Scientist: A strand tyrosine, with a valine and an aspartate just beyond it, marks this site on the endospore appendages core domain-containing protein of Virgibacillus dokdonensis.

The target is: MSNSCLGSANSLATNTELMKTNVCHSIRHICDGTTPSTIFLSDAILGISGIFTVTNSSSSCTMNLSVIDANGTIAYSIPPQSSVAITADTLTSITYTCTGADPTAFCTGSFEASLYYCVDC

The starting 86-residue minibinder is: NSQEEAFQQLKAEFEALKAEHQAKMAALKEQLRQNPHDHHRRREIRRRILRVKVEFLKAMVQLIGKQMDLSSELERRFINLIKEFQ

Computed backbone of the complex, before any changes:
């Protein structure tokens, strides 16, 4: 009895809602300056926006990010022992290279993201 | 070798997630076909479809994180598997 009455009251609301989800993983890549690696890949049709942080924990290598979203391709340089927080609209990909004096060293770090998507927009 | 074994393990995980995703999507698309005129039900089903797609995206990003021990060539092969499916 009570459950069916409450269900019908929702017919007045718009179905648009902003949903949030989180994803993270570790980063490790050779500092050879040229070989690209991937952090994030999505179909642009999903319309994923968000805020993400890339942390470079390496002592000596720089991470060079290439971020593709609705506004095009944007480059970021993350020095050793630093992080960057980036907002993106319709995030499609995050790729990177690592550069350092020792091309056999590795850059290490993390990717952490709060991803947003709109239901019924 | 251990590199090739790691690649085959990631590929197996990808194929399992892909199969699960495809089964969920097929079931939801069938529910849409069964409800051509019920706009509230169709809206609910579309919400579920979007959530399933986002959960698959998260699973793929987690797999991308696991590739960090692969050689550049094997990483390229793995990323191409994901791109071909998308």
């Amino acid at each position: 009895m009570s459950n069916s009455c409450l269900g019908s009251a929702n017919s007045l609301a718009t179905n648009t809602e902003l949903m949030k989800t989180n994803v993270c993983h570790s980063i490790r890549h050779i500092c050879d300056g040229t070989t690209p690696s991937t952090i994030f890949l999505s179909d642009a049709i999903l319309g994923i926006s968000g805020i993400f942080t890339v942390t470079n924990s390496s002592s000596s290598c720089t991470m060079n990010l290439s971020v593709i979203d609705a506004n095009g391709t944007i480059a970021y340089s993350i020095p050793p022992q630093s992080s960057v927080a980036i907002t993106a609209d319709t995030l499609t990909s995050i790729t990177y290279t690592c550069t350092g004096a020792d091309p056999t060293a590795f850059c290490t770090g993390s990717f952490e993201a709060s991803l947003y998507y709109c239901v019924d927009c | 070798n251990s590199q090739e074994e790691a690649f085959q393990q990631l590929k197996a995980e990808f194929e399992a997630l892909k199969a699960e995703h495809q089964a969920k999507m097929a079931a939801l698309k069938e529910q849409l076909r069964q409800n051509p005129h019920d706009h509230h039900r169709r809206r609910e089903i579309r919400r579920r479809i979007l959530r399933v797609k986002v959960e698959f995206l998260k699973a793929m990003v987690q797999l991308i994180g696991k590739q960090m021990d692969l050689s550049s060539e094997l990483e390229r092969r793995f990323i191409n598997l994901i791109k071909e499916f998308q």

Colleague: Every structure and outcome here is computed, with nothing measured. Each step alters the template, the best design so far. Substitutions are in the binder, and three-letter names denote target residues unless marked otherwise.

Scientist: What happens with arginine 47 to methionine, leucine 50 to tyrosine and aspartate 69 to glutamine?

Colleague: The arginine salt-bridges Glu17 and Asp120, the leucine meets Tyr117 and Val119, and the aspartate grazes Arg28. Predicted binding is much weaker, with no reliable pose. Losing the salt bridges may contribute.

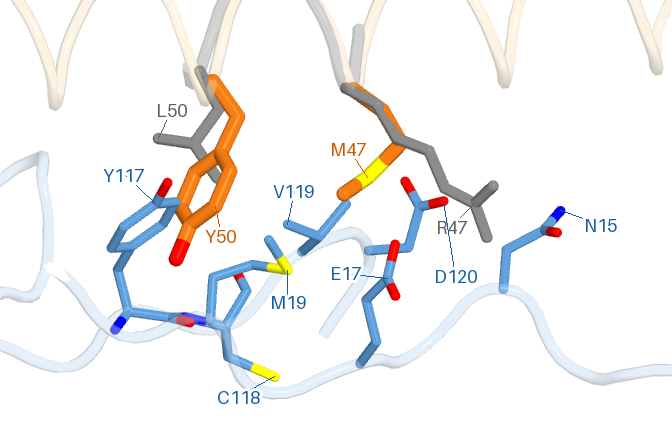
Binder Tyr50 and Met47 overlaid on the template pose near target Glu17 and Tyr117, with old side chains gray, new ones orange and target residues blue. The close-ups each come from a single predicted structure, whose polar contacts are dashed; the text goes by what most predictions agree on, which may be fewer bonds.

Scientist: And arginine 47 to glutamate, isoleucine 64 to threonine and glutamate 75 to glycine?

Colleague: Besides those bridges, the isoleucine touches Thr38 and Ile39, and the glutamate hydrogen-bonds to Ser37 and Thr38's backbone. Predicted binding is far weaker and placement uncertain, perhaps partly through repulsion between acids.

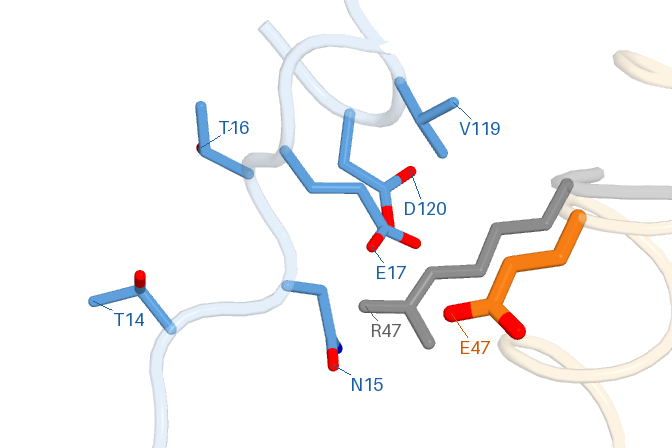
Binder Glu47 overlaid on the template pose near target Glu17 and Asp120.

Scientist: How about leucine 57 to tryptophan, lysine 58 to serine and lysine 83 to aspartate?

Colleague: The leucine nestles among Phe40, Ser42, Leu46 and Ile48. Position 58 hydrogen-bonds to Thr21 and Asn22, and 83 touches Leu41. Much weaker binding is predicted, without a dependable pose. Tryptophan may be too bulky.

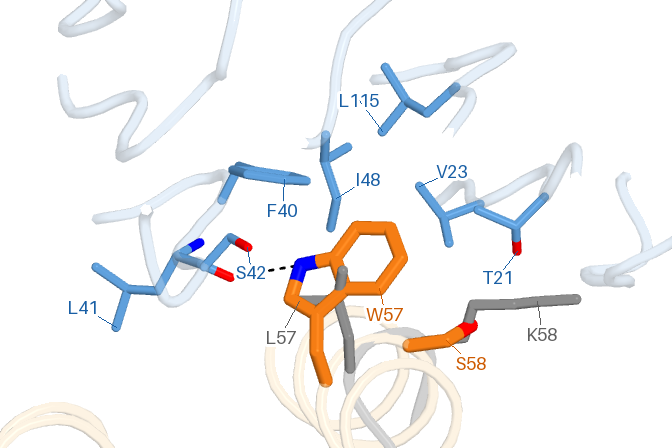
Binder Trp57 and Ser58 with target Thr21 and Phe40.

Scientist: Histidine 40 to tyrosine, lysine 58 to alanine, isoleucine 64 to arginine and lysine 83 to aspartate?

Colleague: The histidine has no steady partner; the others touch Thr21, Ile39 and Leu41 respectively. Modelled binding is far weaker and the pose unresolved. Charge may suit position 64 poorly.

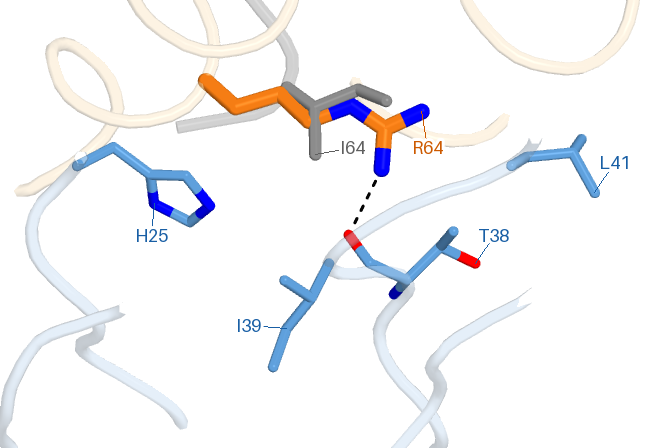
Binder Arg64 with target Thr38 and Ile39.

Scientist: What of arginine 43 to tyrosine, valine 61 to threonine and glutamine 86 to aspartate?

Colleague: The arginine meets Asn15 and Asp120, the valine Val23 and Phe40, and the glutamine skims Asp43. Predicted binding weakens sharply, leaving no trustworthy pose. Threonine's hydroxyl may fit badly between hydrophobic neighbours.

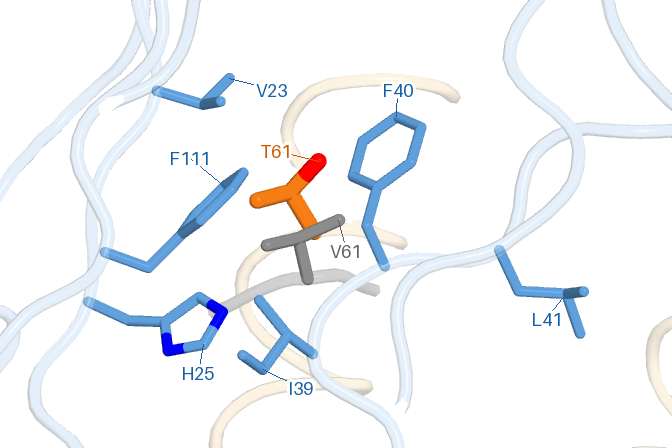
Binder Thr61 with target Val23 and Phe40.

Scientist: Arginine 47 to tyrosine, leucine 50 to methionine, glycine 65 to leucine and isoleucine 79 to methionine?

Colleague: The first two touch Val119, the glycine brushes His25 and Ser26, and the isoleucine meets Thr38. Expected binding is much weaker, with docking uncertain. Lost salt bridges or crowding at 65 could contribute.

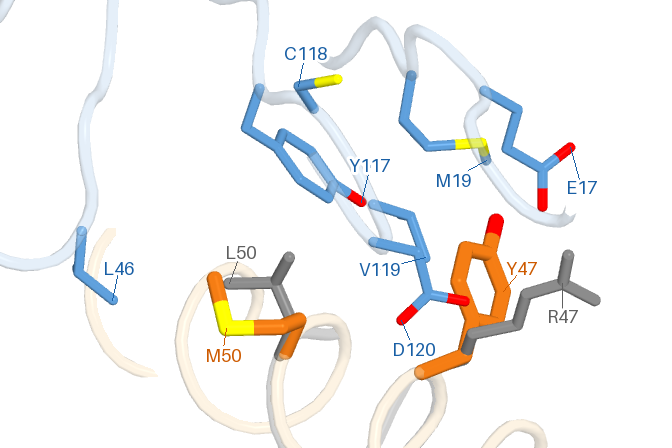
Binder Tyr47 and Met50 overlaid on the template pose near target Tyr117 and Val119.

Scientist: And arginine 43 to tryptophan, arginine 46 to phenylalanine and glutamate 75 to alanine?

Colleague: Position 43 touches Asp120, 46 nothing steadily, and 75 Ser37. Predicted binding is far weaker, and no clear pose emerges. Removing positive charge near the target's acids may hurt.

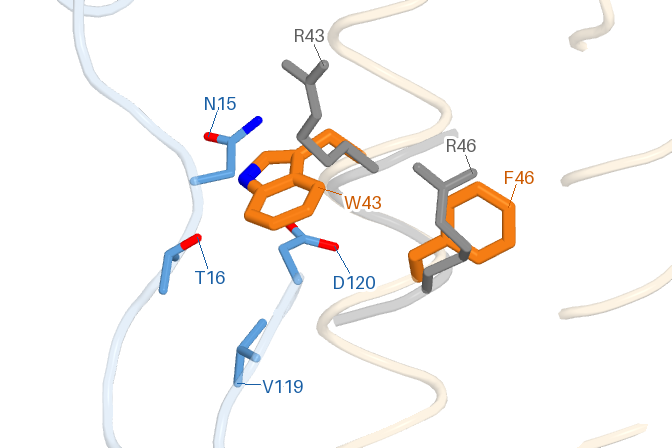
Binder Trp43 and Phe46 overlaid on the template pose near target Asn15 and Asp120.

Scientist: Arginine 47 to glutamine, leucine 57 to phenylalanine and glycine 65 to alanine?

Colleague: These helix 2 residues face Glu17, Phe40 and, lightly, His25. Binding is predicted to be much weaker. With no settled pose, lost charge and added bulk are only suspects.

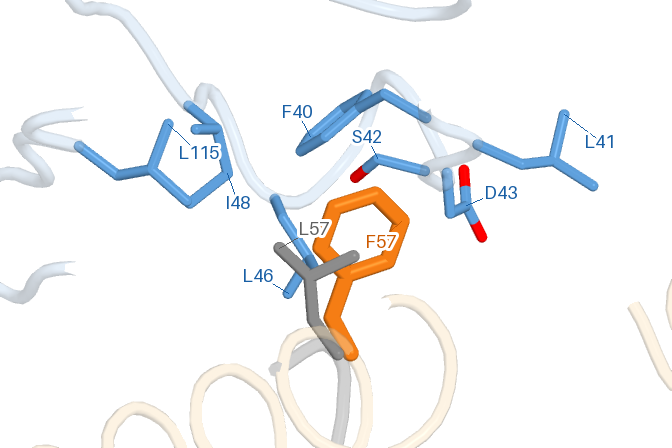
Binder Phe57 overlaid on the template pose near target Phe40 and Leu46.

Scientist: What about glutamate 55 to methionine, leucine 57 to valine, isoleucine 64 to lysine and glutamine 86 to methionine?

Colleague: The glutamate lacks steady contacts, the leucine reaches Leu46, the isoleucine Ile39, and the glutamine grazes Ser42. Predicted binding is weaker. The methionines meet Thr21 and Ser42 and lysine hydrogen-bonds to Ser37, but 57 loses Leu46 and 64 loses Ile39, which probably outweighs the gains.

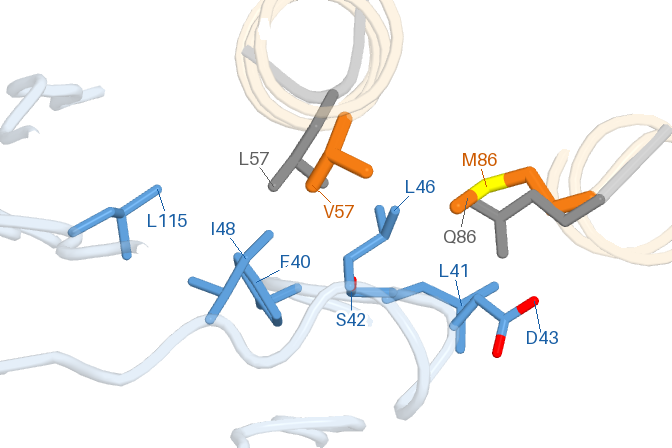
Binder Val57 and Met86 with target Phe40 and Ser42.

Scientist: Alanine 6 to lysine, valine 54 to arginine, valine 61 to methionine and glycine 65 to leucine?

Colleague: The alanine has no steady partner, 54 touches Tyr117, 61 Val23 and Phe40, and 65 skims Ser26. Computed binding is far weaker, without a credible pose. Larger side chains may hold helix 2 away.

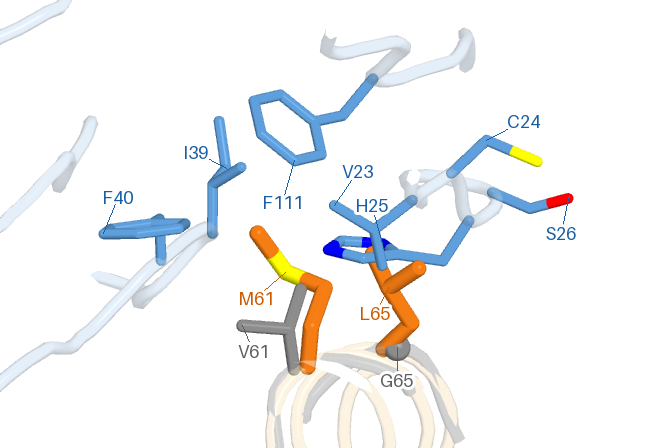
Binder Met61 and Leu65 overlaid on the template pose near target Val23 and His25.

Scientist: And leucine 50 to lysine, lysine 58 to valine and methionine 68 to glutamine?

Colleague: The leucine lies against Tyr117 and Val119, the lysine against Thr21, and the methionine against Ser26 and Arg28. Predicted binding is stronger, so all three enter the template. Binder Lys50 keeps leucine's partners and hydrogen-bonds to the backbones of Leu46 and Cys118. The valine meets Val23, while the glutamine makes only glancing contact. The new bonds and packing plausibly help, though no substitution is isolated.

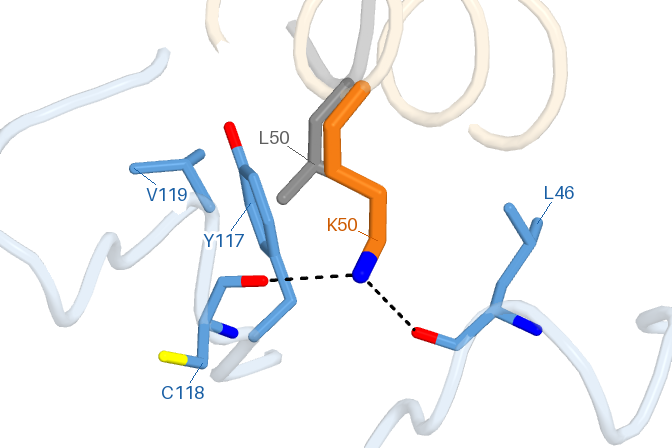
Binder Lys50 with target Leu46, Tyr117 and Cys118.

Scientist: Glutamate 4 to glutamine, arginine 51 to isoleucine and glutamate 55 to aspartate?

Colleague: Neither glutamate has steady contacts, and the arginine skims Met19, Tyr117 and Val119. Predicted binding is about unchanged, and the template stays. Isoleucine settles against Met19 and Val119, perhaps offset by binder Arg43 losing its packing with Asp120.

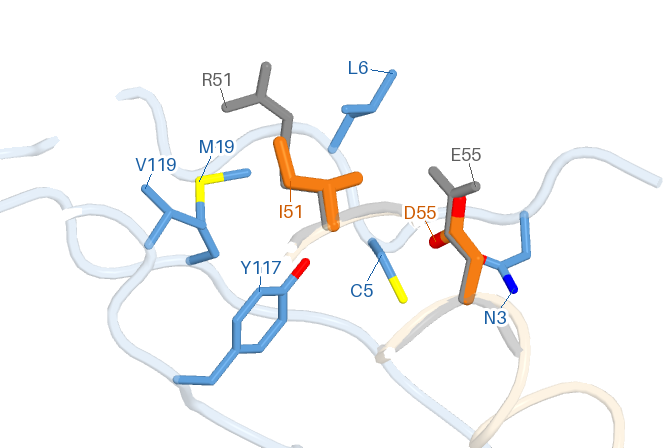
Binder Ile51 and Asp55 with target Met19 and Val119.

Scientist: How about valine 54 to isoleucine, valine 58 to glutamate and glutamate 75 to arginine?

Colleague: Position 54 touches Ile48 and Tyr117, 58 Val23, and 75 Ser37 and Thr38. Weaker binding is predicted. The new glutamate hydrogen-bonds to Thr21 and the arginine to Arg28, His29 and Ser37. However, 54 loses Ile48 and binder Lys50 its Leu46 bond, which may matter more.

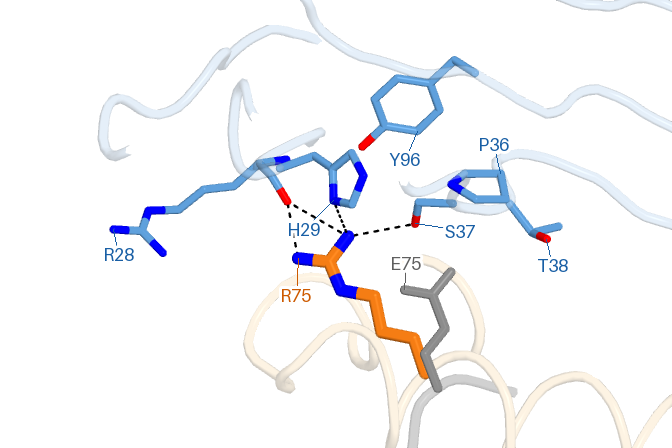
Binder Arg75 with target Arg28, His29 and Ser37.

Scientist: Valine 54 to arginine, valine 58 to proline and isoleucine 79 to leucine?

Colleague: They rest against Tyr117, Val23 and Thr38 respectively. Predicted binding is much weaker and placement unreliable. Proline may disrupt helix 2, and arginine may crowd a hydrophobic spot.

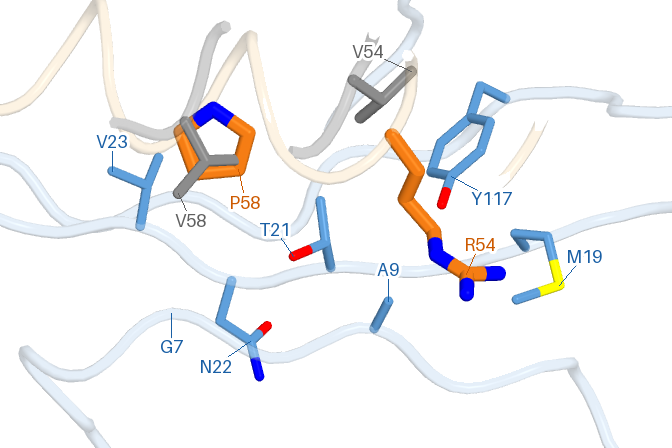
Binder Arg54 and Pro58 overlaid on the template pose near target Val23 and Tyr117.

Scientist: Arginine 43 to leucine, valine 54 to methionine, aspartate 69 to asparagine and glutamate 75 to aspartate?

Colleague: In this template, 43 salt-bridges Glu17 and Asp120, and 69 Arg28, while 54 meets Ile48 and 75 Ser37. Modelled binding weakens greatly. Methionine adds Leu46 and aspartate keeps the Ser37 bond, but those salt bridges vanish, a likely cost.

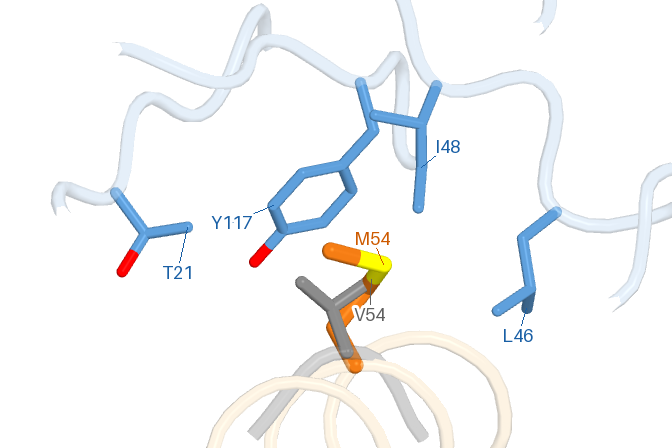
Binder Met54 with target Leu46, Ile48 and Tyr117.

Scientist: And lysine 50 to threonine, arginine 51 to lysine and leucine 57 to glutamate?

Colleague: The lysine bonds to Leu46 and Cys118, the arginine grazes Met19, and the leucine sits against Phe40. Predicted binding is far weaker. Although 51 gains packing and glutamate bonds to Ser42 and Asp43, threonine retains only Val119 and 57 loses Phe40. Charge probably suits that hydrophobic patch poorly.

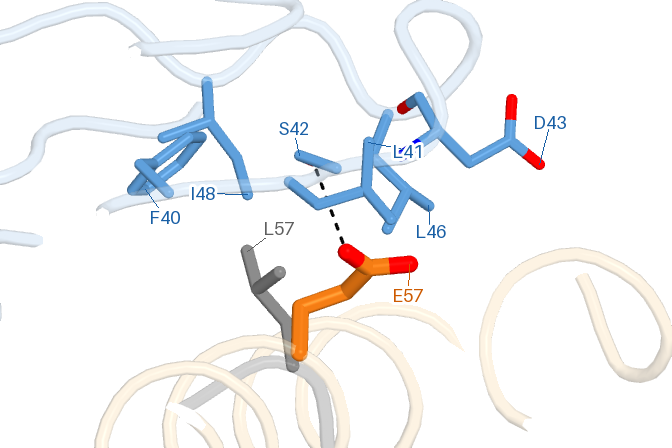
Binder Glu57 with target Phe40, Ser42 and Asp43.

Scientist: Glutamine 62 to glutamate, isoleucine 64 to serine and aspartate 69 to isoleucine?

Colleague: Position 62 touches Val23, 64 Thr38 and Ile39, and 69 Arg28. Much weaker binding is expected. Glutamate keeps Val23, but serine hardly reaches the target and the Arg28 bridge disappears. Both losses may contribute.

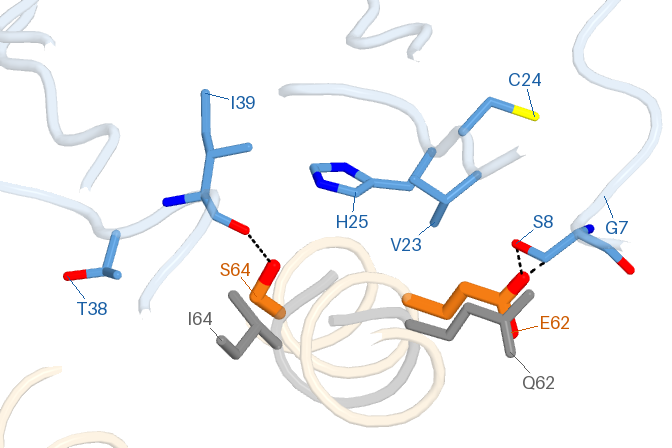
Binder Glu62 and Ser64 with target Val23 and Ile39.

Scientist: What of serine 2 to proline, arginine 51 to isoleucine, serine 72 to proline and glutamate 75 to glutamine?

Colleague: Position 2 has no steady partner, 51 skims Val119, 72 brushes Thr35, and 75 bonds to Ser37 and Thr38. Binding is predicted to be stronger, and all four join the template. Isoleucine rests against Val119, binder Pro72 meets Thr35, and glutamine keeps the Ser37 bond. The same isoleucine appears in the unchanged step, so the others may matter more.

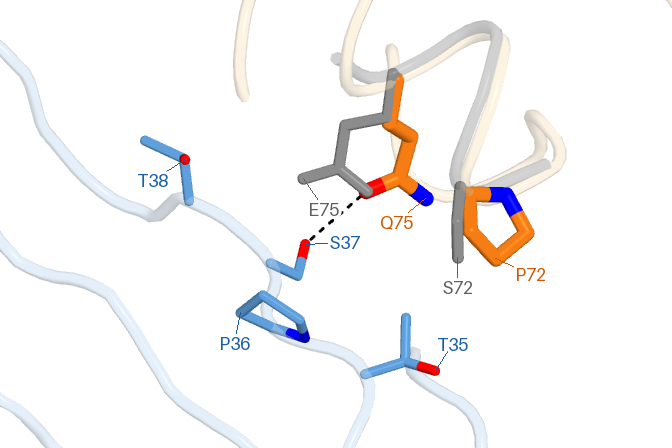
Binder Gln75 and Pro72 with target Thr35 and Ser37.

Scientist: Valine 54 to phenylalanine, glutamine 62 to threonine and glutamine 68 to tyrosine?

Colleague: The valine touches Ile48 and Tyr117, 62 meets Val23, and 68 now hydrogen-bonds to Ser26, Ile27 and Arg28. Predicted binding is much weaker. Phenylalanine adds Met19 and Thr21, but threonine loses contact, tyrosine merely leans on Arg28, and binder Lys50 leaves Leu46. Bulk may displace useful polar contacts.

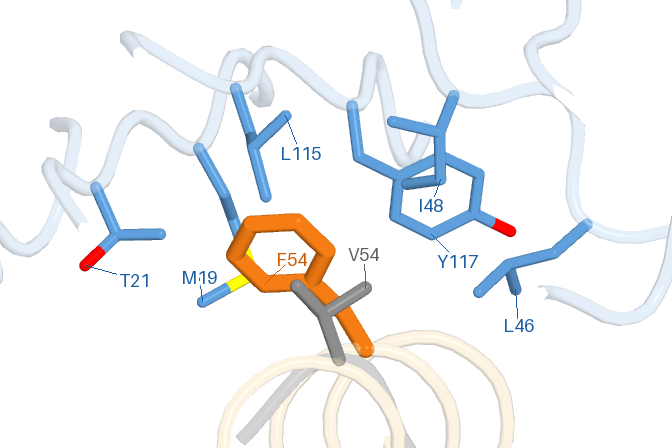
Binder Phe54 with target Met19, Ile48 and Tyr117.

Scientist: Which design leads overall?

Colleague: It carries binder Pro2, Lys50, Ile51, Val58, Gln68, Pro72 and Gln75, with a confidently modelled interface and stronger predicted binding than the start.

Its sequence is: NPQEEAFQQLKAEFEALKAEHQAKMAALKEQLRQNPHDHHRRREIRRRIKIVKVEFLVAMVQLIGKQQDLSPELQRRFINLIKEFQ

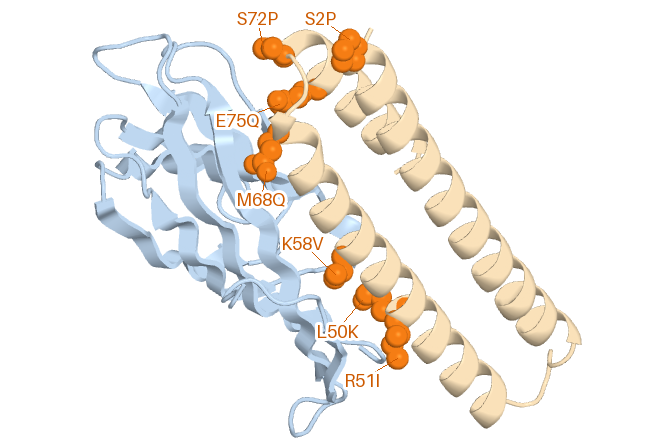
The final complex, target pale blue and binder pale orange, with substituted side chains as orange spheres.

Scientist: What does this target want from a binder?

Colleague: Substitutions come in groups, so single preferences are inferences. Along binder helix 2, the predictions favor modest hydrophobic side chains at 54, 57, 58, 61 and 64, covering Tyr117, Ile48, Phe40, Val23 and Ile39. They favor arginines at 43 and 47 near Glu17 and Asp120, lysine at 50 reaching the target backbone, and glutamine at 68. On helix 3, they favor proline at 72 and a hydrogen-bond partner for Ser37 at 75. They disfavor designs that add bulk at 54, 57, 61 or 65, put charged or polar groups at 57 or 64, or place proline within helix 2.